Mutating an antibody against a DUF3828 protein

The target is a DUF3828 domain-containing protein from Gammaproteobacteria, and the sequence used here may be just one domain of it. The modelled site spans strands, loops and part of a helix, mixing acidic, basic and nonpolar side chains.

Target sequence: MAQQFYDYRIQHRNNDITALRPYLSDNLAKLLTDASRDNAHRDLFNSDPFSSRATLPDSASVASASTIPNSDARNIPLRVELKQGDQSWRDEVLMIREGQCWVVDDVRYLGGSVHAPAGTLRQSVENR

Starting antibody Fv: VH: QITLKESGPTLVKPTQTLTLTCTVSGFSLTSYDVHWIRQPPGKALEWLGVIWSEDSKFYNAAFMSRLTITKDNSKNQVVLTMNNMDPVDTATYYCARELPEHFVFDYWGQGTLVTVSS VL: DIQMTQSPSSLSASVGDRVTITCKASQDISKFLAWYQQKPGKAPKLLIYDASNRATGVPDRFSGSGYGTDFTFTISSLQPEDIATYFCQQDLLYPLTFGQGTKLEIK

Predicted starting complex, target first:
């Protein structure tokens, strides 16, 4: 699910929250939808809210195991290696389980983030 | 120089709460994640949990119901609290700093042995 | 949880010998494996991360390789100061998990 989220965004060159909704947790989707309508967050949505960098990467590789931890875990951070041209960086994507699906609940910016001082996507939209 | 040091009681009675403090130097807790790991005598290391530089916390599910990790950035301290201690919790407890962008540990404290017995 | 199985559990070798230790993960962990050295009464020391990258200051006689589930740690020429327990760690997913260790002794 997490790799498909990044592949979809990269293939379609698209950060439209409506299109990404199947990959997002209910709470994150609501936060992003509300924030996208707020002029205070315009710079976030004119960049890439799901990555440390301003523009979509050329490729992303999500570190994952064949077996996802069972229902006792609430959040599962997965490492993401991203590339654009000759540059590469790492982010972490936080997955939660909703029903039988693992969905994206947050992104941690580790690659020299343009979203500083926010360290995560949720912090970027919740700083108001 | 980067250091981490665990401090707290070395003997705890069953059912009591263990509180250990990790004091760090040479780096900021606002920039690095700190993990707690323990090693029962003669056994493998067990990861207990982490507090991220952004204050997010993740716990090993086996300990989640009785484990709390907190920190005070201004005091350079990370605190482990573990309730309802049992003799099987006898171990050397370490705090460790995460190597940037990896879930591995480049600096460890010396460890503190905590014995849980009557 | 991802289980890490090391072999052998102990090993004796002479100074100058090539030493090989293996680690097997219960599922595919890509390259996300680290190796540590732990001397008696001391904290672990990181030697290798991402299966093959030496940590800063680690001598080049220490190396690692592998991908997926099967990983190898090698000391190309054993030195007297290498007496320790060595163990692997998967760093793909929480909870982070460790091998039981391999106790290395010099003959």
């Amino acid at each position: 699910m997490a790799q498909q989220f990044y592949d979809y965004r990269i293939q379609h060159r698209n950060n439209d929250i409506t299109a990404l909704r199947p990959y997002l947790s209910d709470n994150l989707a609501k936060l992003l939808t509300d924030a996208s309508r707020d002029n205070a967050h315009r710079d976030l949505f004119n960049s890439d809210p799901f990555s440390s960098r301003a523009t979509l990467p050329d490729s992303a590789s999500v570190a994952s195991a064949s077996t996802i931890p069972n229902s006792d875990a609430r959040n599962i951070p997965l490492r993401v290696e991203l590339k654009q041209g000759d540059q590469s960086w790492r982010d972490e994507v936080l997955m939660i389980r909703e029903g039988q699906c693992w969905v994206v609940d947050d992104v941690r910016y580790l690659g020299g983030s343009v979203h500083a001082p926010a360290g995560t996507l949720r912090q970027s939209v919740e700083n108001r | 120089q980067i250091t981490l040091k665990e401090s707290g009681p070395t003997l705890v009675k069953p059912t009591q709460t263990l509180t250990l403090t990790c004091t760090v130097s040479g780096f900021s807790l606002t920039s690095y994640d700190v993990h707690w790991i323990r090693q029962p005598p003669g056994k493998a290391l067990e990861w207990l949990g982490v507090i991220w530089s952004e204050d997010s916390k993740f716990y090993n599910a086996a300990f989640m119901s009785r484990l709390t990790i907190t920190k005070d950035n201004s005091k350079n301290q990370v605190v482990l609290t573990m309730n309802n201690m049992d003799p099987v919790d006898t171990a050397t407890y370490y705090c460790a700093r995460e190597l940037p962008e990896h879930f591995v540990f480049d600096y460890w404290g010396q460890g503190t042995l905590v014995t849980v017995s009557s | 949880d991802i289980q890490m199985t090391q072999s052998p559990s102990s090993l004796s070798a002479s100074v100058g010998d090539r030493v090989t230790i293996t680690c097997k993960a219960s599922q595919d962990i890509s390259k996300f494996l680290a190796w540590y050295q732990q001397k008696p009464g001391k904290a672990p020391k990181l030697l290798i991360y991402d299966a093959s990258n030496r940590a800063t200051g680690v001598p080049d006689r220490f190396s690692g390789s592998g991908y997926g589930t099967d990983f190898t740690f090698t000391i190309s020429s054993l030195q007297p100061e290498d007496i320790a327990t060595y163990f692997c760690q998967q760093d793909l997913l929480y909870p982070l998990t460790f091998g039981q260790g391999t106790k290395l002794e010099i003959k």

The structures and binding outcomes described here all come from computation, not experiment. Antibody residues carry H: for the heavy chain or L: for the light, target residues have no prefix, and numbering is sequential along each chain. Each trial is built on and compared with the current lead, initially the starting design.

Trial 1 changes D to Q at position H:33 and L to Q at position L:92, and is predicted to weaken binding greatly. In the current lead, H:D33 forms a salt bridge with R108 and L:L92 rests against A63. Glutamine removes the charge of one and makes the other polar, but the variant cannot be placed reliably on the target, so the cause is uncertain.

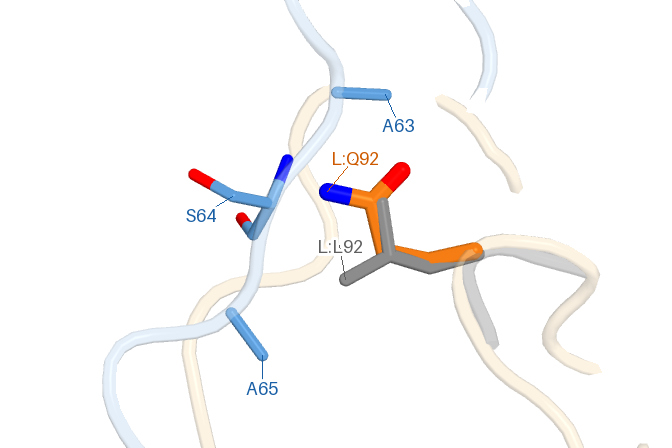
L to Q at position L:92, overlaid on the earlier pose near A63, S64 and A65, with the old side chain gray, the new orange and target residues blue. Only one of the repeated predictions is pictured each time, with dashes for its possible hydrogen bonds; the text counts only contacts that most of the models share.

Trial 2 changes H to Y at position H:102 and F to Y at position L:32. The predicted effect is positive, and this becomes the current lead. L:Y32 keeps the ring's packing on R79 and adds a hydrogen bond to E81. H:Y102 loses histidine's hydrogen bond to R90 and only grazes it, so the light-chain hydroxyl is a plausible source of the gain, though neither mutation is tested alone.

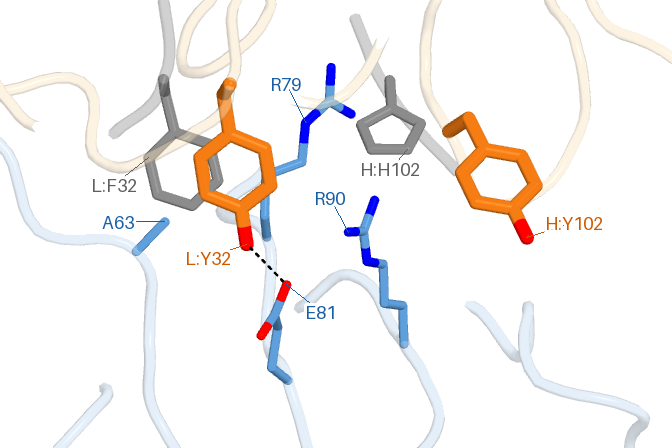
F to Y at position L:32 and H to Y at position H:102, with R79, E81 and R90.

Trial 3, E to D at position H:54 with S to K at position H:56, is predicted to strengthen binding, and both mutations are kept. The shorter H:D54 gives up a salt bridge to R108 and packing on T120 and Q123, and sits near the like-charged D106. However, where serine made no consistent contact, H:K56 lies against L94 and forms a salt bridge with D106, which may outweigh those costs.

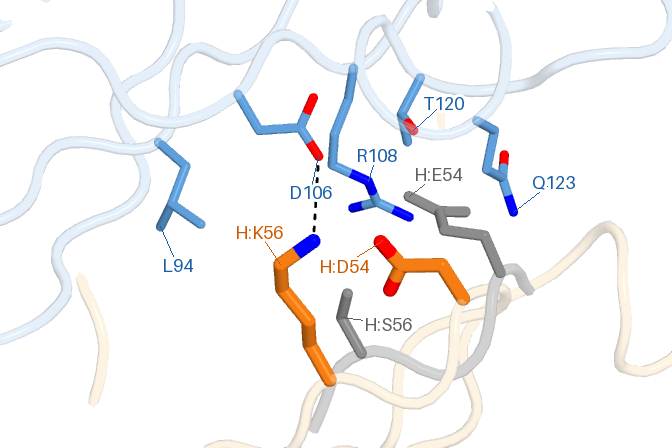
E to D at position H:54 and S to K at position H:56, with L94, D106 and R108.

Trial 4 changes D to Y at position L:50 and L to M at position L:93, with a strongly negative predicted effect. Tyrosine hydrogen-bonds to E81 and R90, but the salt bridges from L:D50 to R90 and from L:K31 to E81 disappear. Methionine touches A65 as leucine did, so the lost charge pairs are the likelier explanation.

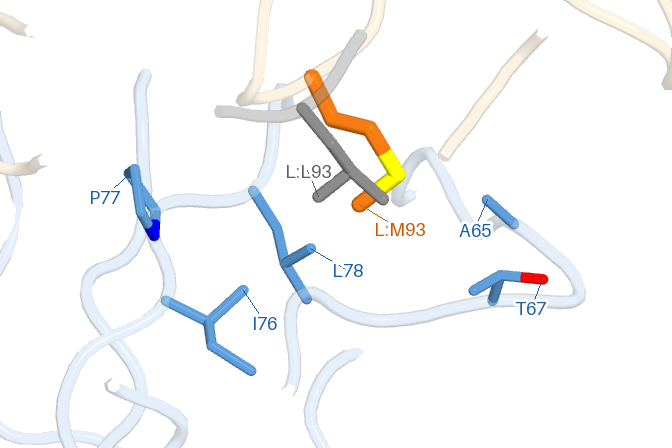
L to M at position L:93, near A65, I76 and P77.

Trial 5 changes D to R at position H:33 and L to V at position L:92. Binding is predicted to weaken sharply. No reliable bound structure emerges to show what becomes of the contacts with R108 and A63, although replacing R108's acidic partner with another arginine could cause repulsion.

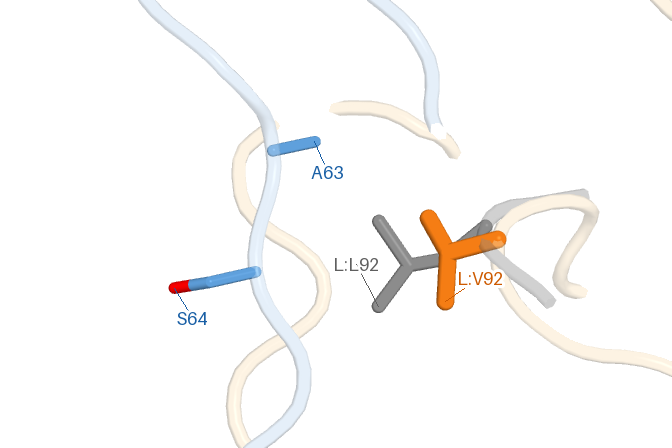
L to V at position L:92, overlaid on the earlier pose beside A63 and S64.

Trial 6, W to Y at position H:52 with P to F at position L:95, leaves predicted binding about the same. H:Y52 stays against R108 but trades P77 for packing and a hydrogen bond with E92. L:F95 gains a contact with P69, while H:F103 loses E92 and L110. Gains and losses may cancel, and the current lead stands.

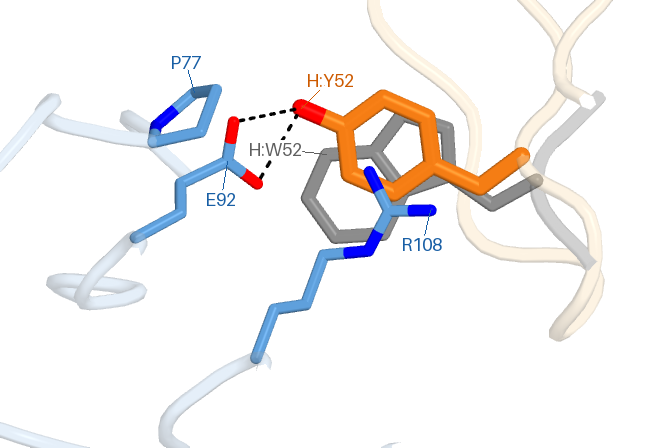
W to Y at position H:52, with P77, E92 and R108.

Trial 7 changes Q to M at position L:27 and L to I at position L:93. The predicted effect is roughly neutral, and neither is kept. Both side chains at L:27 only brush the loop around T67, while L:93 shifts from A65 to I76, apparently exchanging one nonpolar contact for a comparable one.

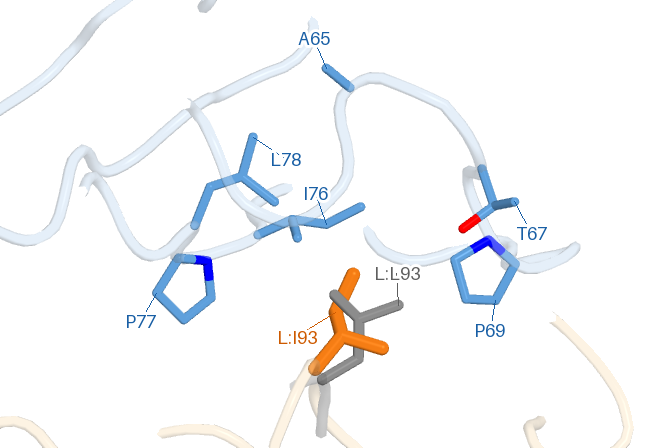
L to I at position L:93, near A65, T67 and I76.

Trial 8 changes D to A at position H:33 and D to S at position H:54, and is predicted to weaken binding. Alanine loses the salt bridge to R108, although H:E98 forms one instead. Serine removes the like-charge pairing with D106 and touches Q123, but H:K56 loses its bridge to D106 and L:L92 leaves A63. These indirect losses may explain the decline.

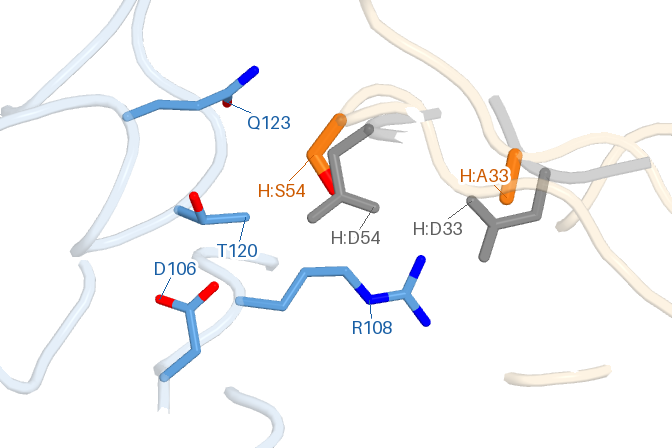
D to S at position H:54 and D to A at position H:33, with D106, R108 and Q123.

Trial 9 changes L to K at position L:93 and Y to F at position L:94. The predicted effect is strongly negative. The original residues lie against A65 and P77. A charge in nonpolar surroundings or the missing hydroxyl could be responsible, but there is no dependable model of the complex to tell.

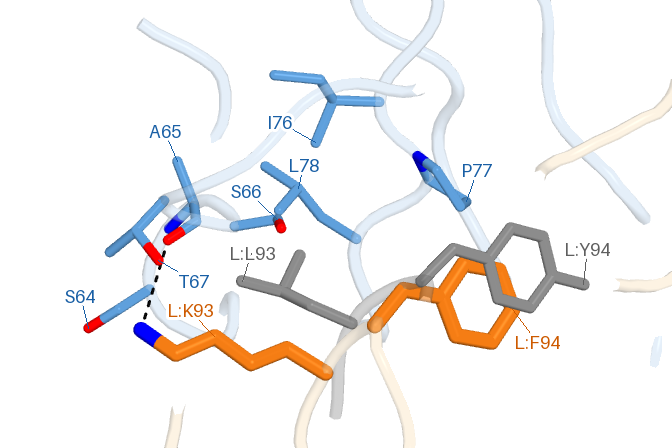
L to K at position L:93 and Y to F at position L:94, near A65, I76 and P77.

Trial 10, D to A at position H:33 with F to R at position H:103, is predicted to strengthen binding and becomes the current lead. Phenylalanine packed against R79, R90, E92 and L110. Arginine stays against R79 despite their like charges, and adds a salt bridge to E92 and a hydrogen bond to the P77 backbone. H:A33 hardly reaches R108, which pairs with H:E98, and H:D54 gains a hydrogen bond to T120. Since the same alanine accompanies a decline in trial 8, arginine seems the likelier contributor.

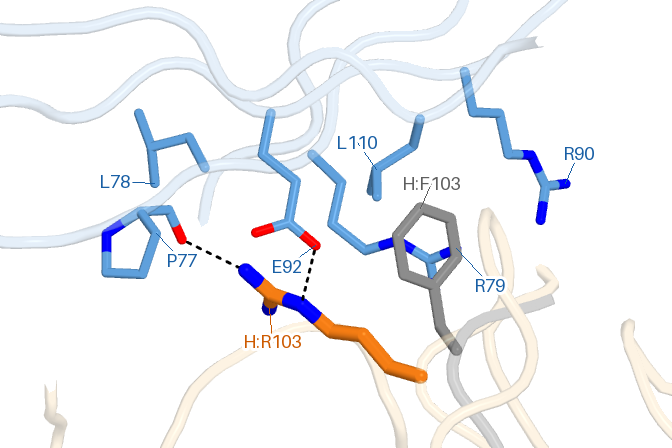
F to R at position H:103, with P77, R79 and E92.

Trial 11 changes W to D at position H:52 and E to H at position H:98, and is predicted to weaken binding markedly. Tryptophan's packing on P77 goes, as does the bridge from H:E98 to R108, with histidine making no lasting contact. H:D52 and H:D54 both pair with R108, but H:D52 also approaches the acidic E92. The new salt bridges apparently cannot cover these costs.

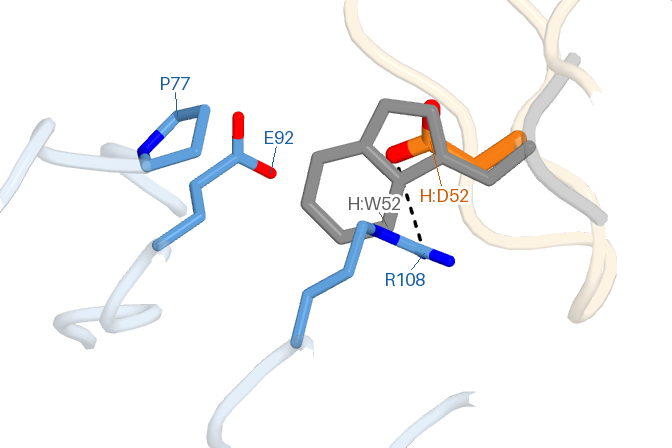
W to D at position H:52, with P77, E92 and R108.

Trial 12 changes A to Q at position H:33 and K to D at position H:56, with a large negative predicted effect. Glutamine finds no steady partner. H:D56 pairs with R108, but loses lysine's packing on L94 and turns attraction to D106 into likely repulsion, suggesting that a positive charge suits this spot.

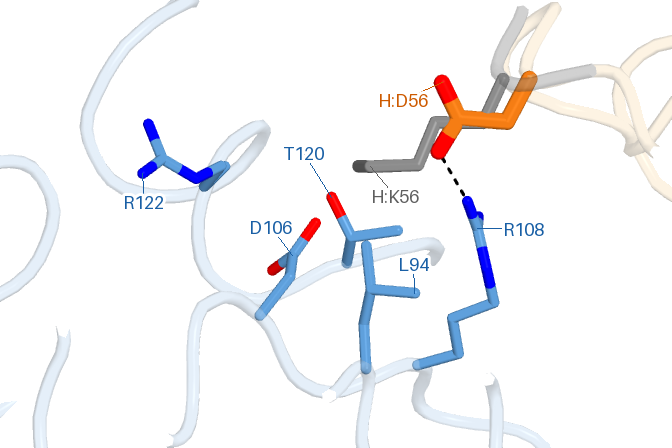
K to D at position H:56, with L94, D106 and R108.

Trial 13 changes A to Y at position H:33 and Y to R at position H:102. Binding is predicted to weaken greatly. H:Y33 gains packing and a hydrogen bond with R108, but H:D54 loses T120. H:R102 lies against R90 as tyrosine did, now bringing like charges together. Unlike H:R103, it gains no salt bridge that might offset the repulsion.

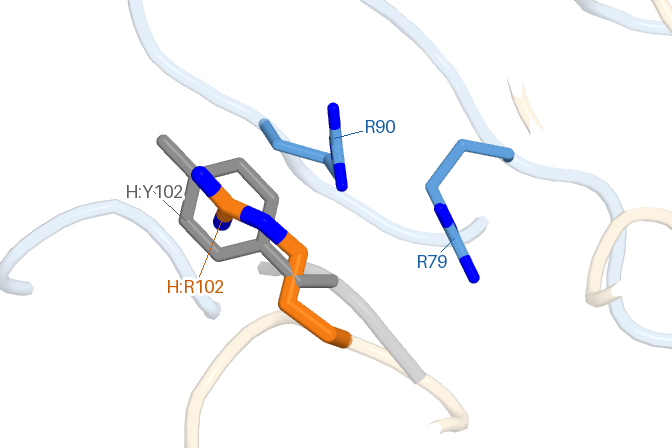
Y to R at position H:102, beside R79 and R90.

Trial 14, A to I at position H:33 with D to Y at position L:91, has a strongly negative predicted effect. Isoleucine, like alanine, only skims R108. L:D91 held R79 through a salt bridge and a backbone hydrogen bond, whereas tyrosine makes no stable contact, so losing that anchor is the probable cause.

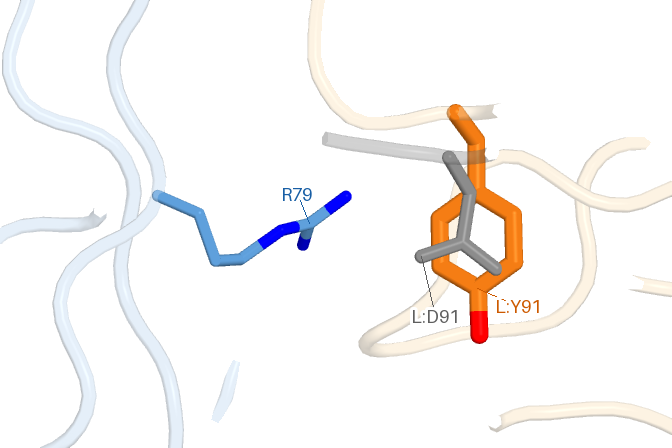
D to Y at position L:91, beside R79.

Trial 15 changes R to S at position H:103 and Y to F at position L:32, and is predicted to weaken binding sharply. Serine hydrogen-bonds to R79 but loses arginine's links to E92 and P77. Phenylalanine still contacts R79 but cannot hydrogen-bond to E81, and H:E101 loses its hydrogen bonds with R90. Either mutation could contribute.

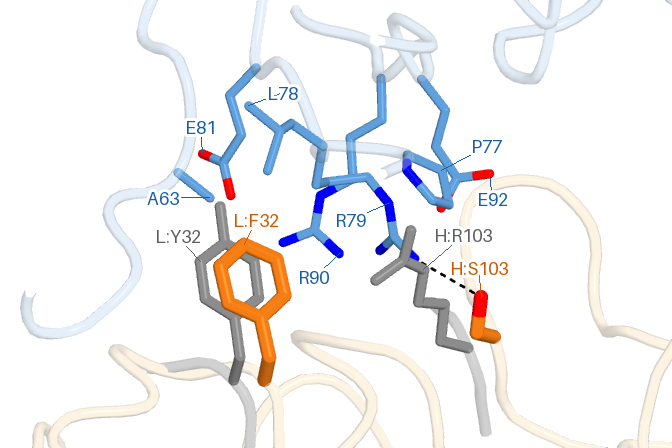
Y to F at position L:32 and R to S at position H:103, with P77, R79, E81 and E92.

Trial 16 changes Y to H at position H:102 and R to S at position H:103. The predicted effect is strongly negative. Histidine regains its hydrogen bond to R90, but serine again reaches neither E92 nor P77, and L:K31 loses its bridge to E81. Two large declines sharing this serine suggest that the long, charged arginine matters.

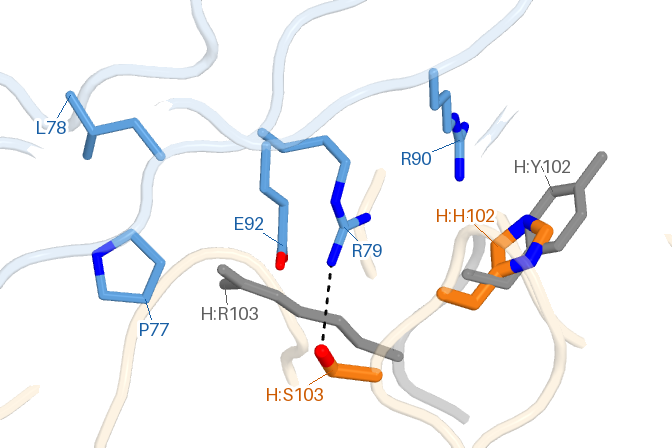
R to S at position H:103 and Y to H at position H:102, with P77, R79, R90 and E92.

The best design overall comes from trial 10 and also carries the mutations of trials 2 and 3. Its interface is modelled with confidence, and it is predicted to bind far more strongly than the starting design.

Final sequences: VH: QITLKESGPTLVKPTQTLTLTCTVSGFSLTSYAVHWIRQPPGKALEWLGVIWSDDKKFYNAAFMSRLTITKDNSKNQVVLTMNNMDPVDTATYYCARELPEYRVFDYWGQGTLVTVSS VL: DIQMTQSPSSLSASVGDRVTITCKASQDISKYLAWYQQKPGKAPKLLIYDASNRATGVPDRFSGSGYGTDFTFTISSLQPEDIATYFCQQDLLYPLTFGQGTKLEIK

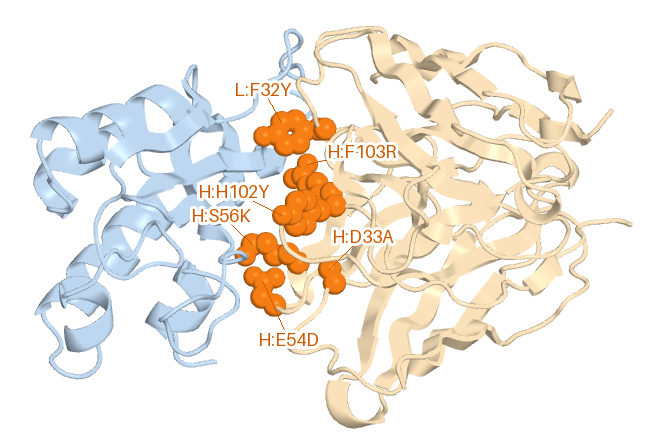
The final complex, with the target pale blue, the antibody pale orange and side chains that differ from the start as orange spheres.

Against this target, the predictions favor matching charges residue by residue: acids at L:91, L:50 and H:98 facing R79, R90 and R108, and long basic side chains at H:103, H:56 and L:31 facing E92, D106 and E81. They also favor a tyrosine at L:32 that reaches both R79 and E81, an aromatic ring at H:52 and a nonpolar side chain at L:93. H:F58, L:Y94 and L:L92 complete the modelled packing around P77, L94 and A63.

The predictions argue against replacing those acids with rings, putting an acid at H:52 or H:56, shortening H:103 to serine, or placing arginine at H:102 beside R90. At H:33, aspartate and alanine both appear in leads, while every larger replacement tried accompanies a large predicted loss. Because all mutations come in pairs, each of these preferences remains an inference.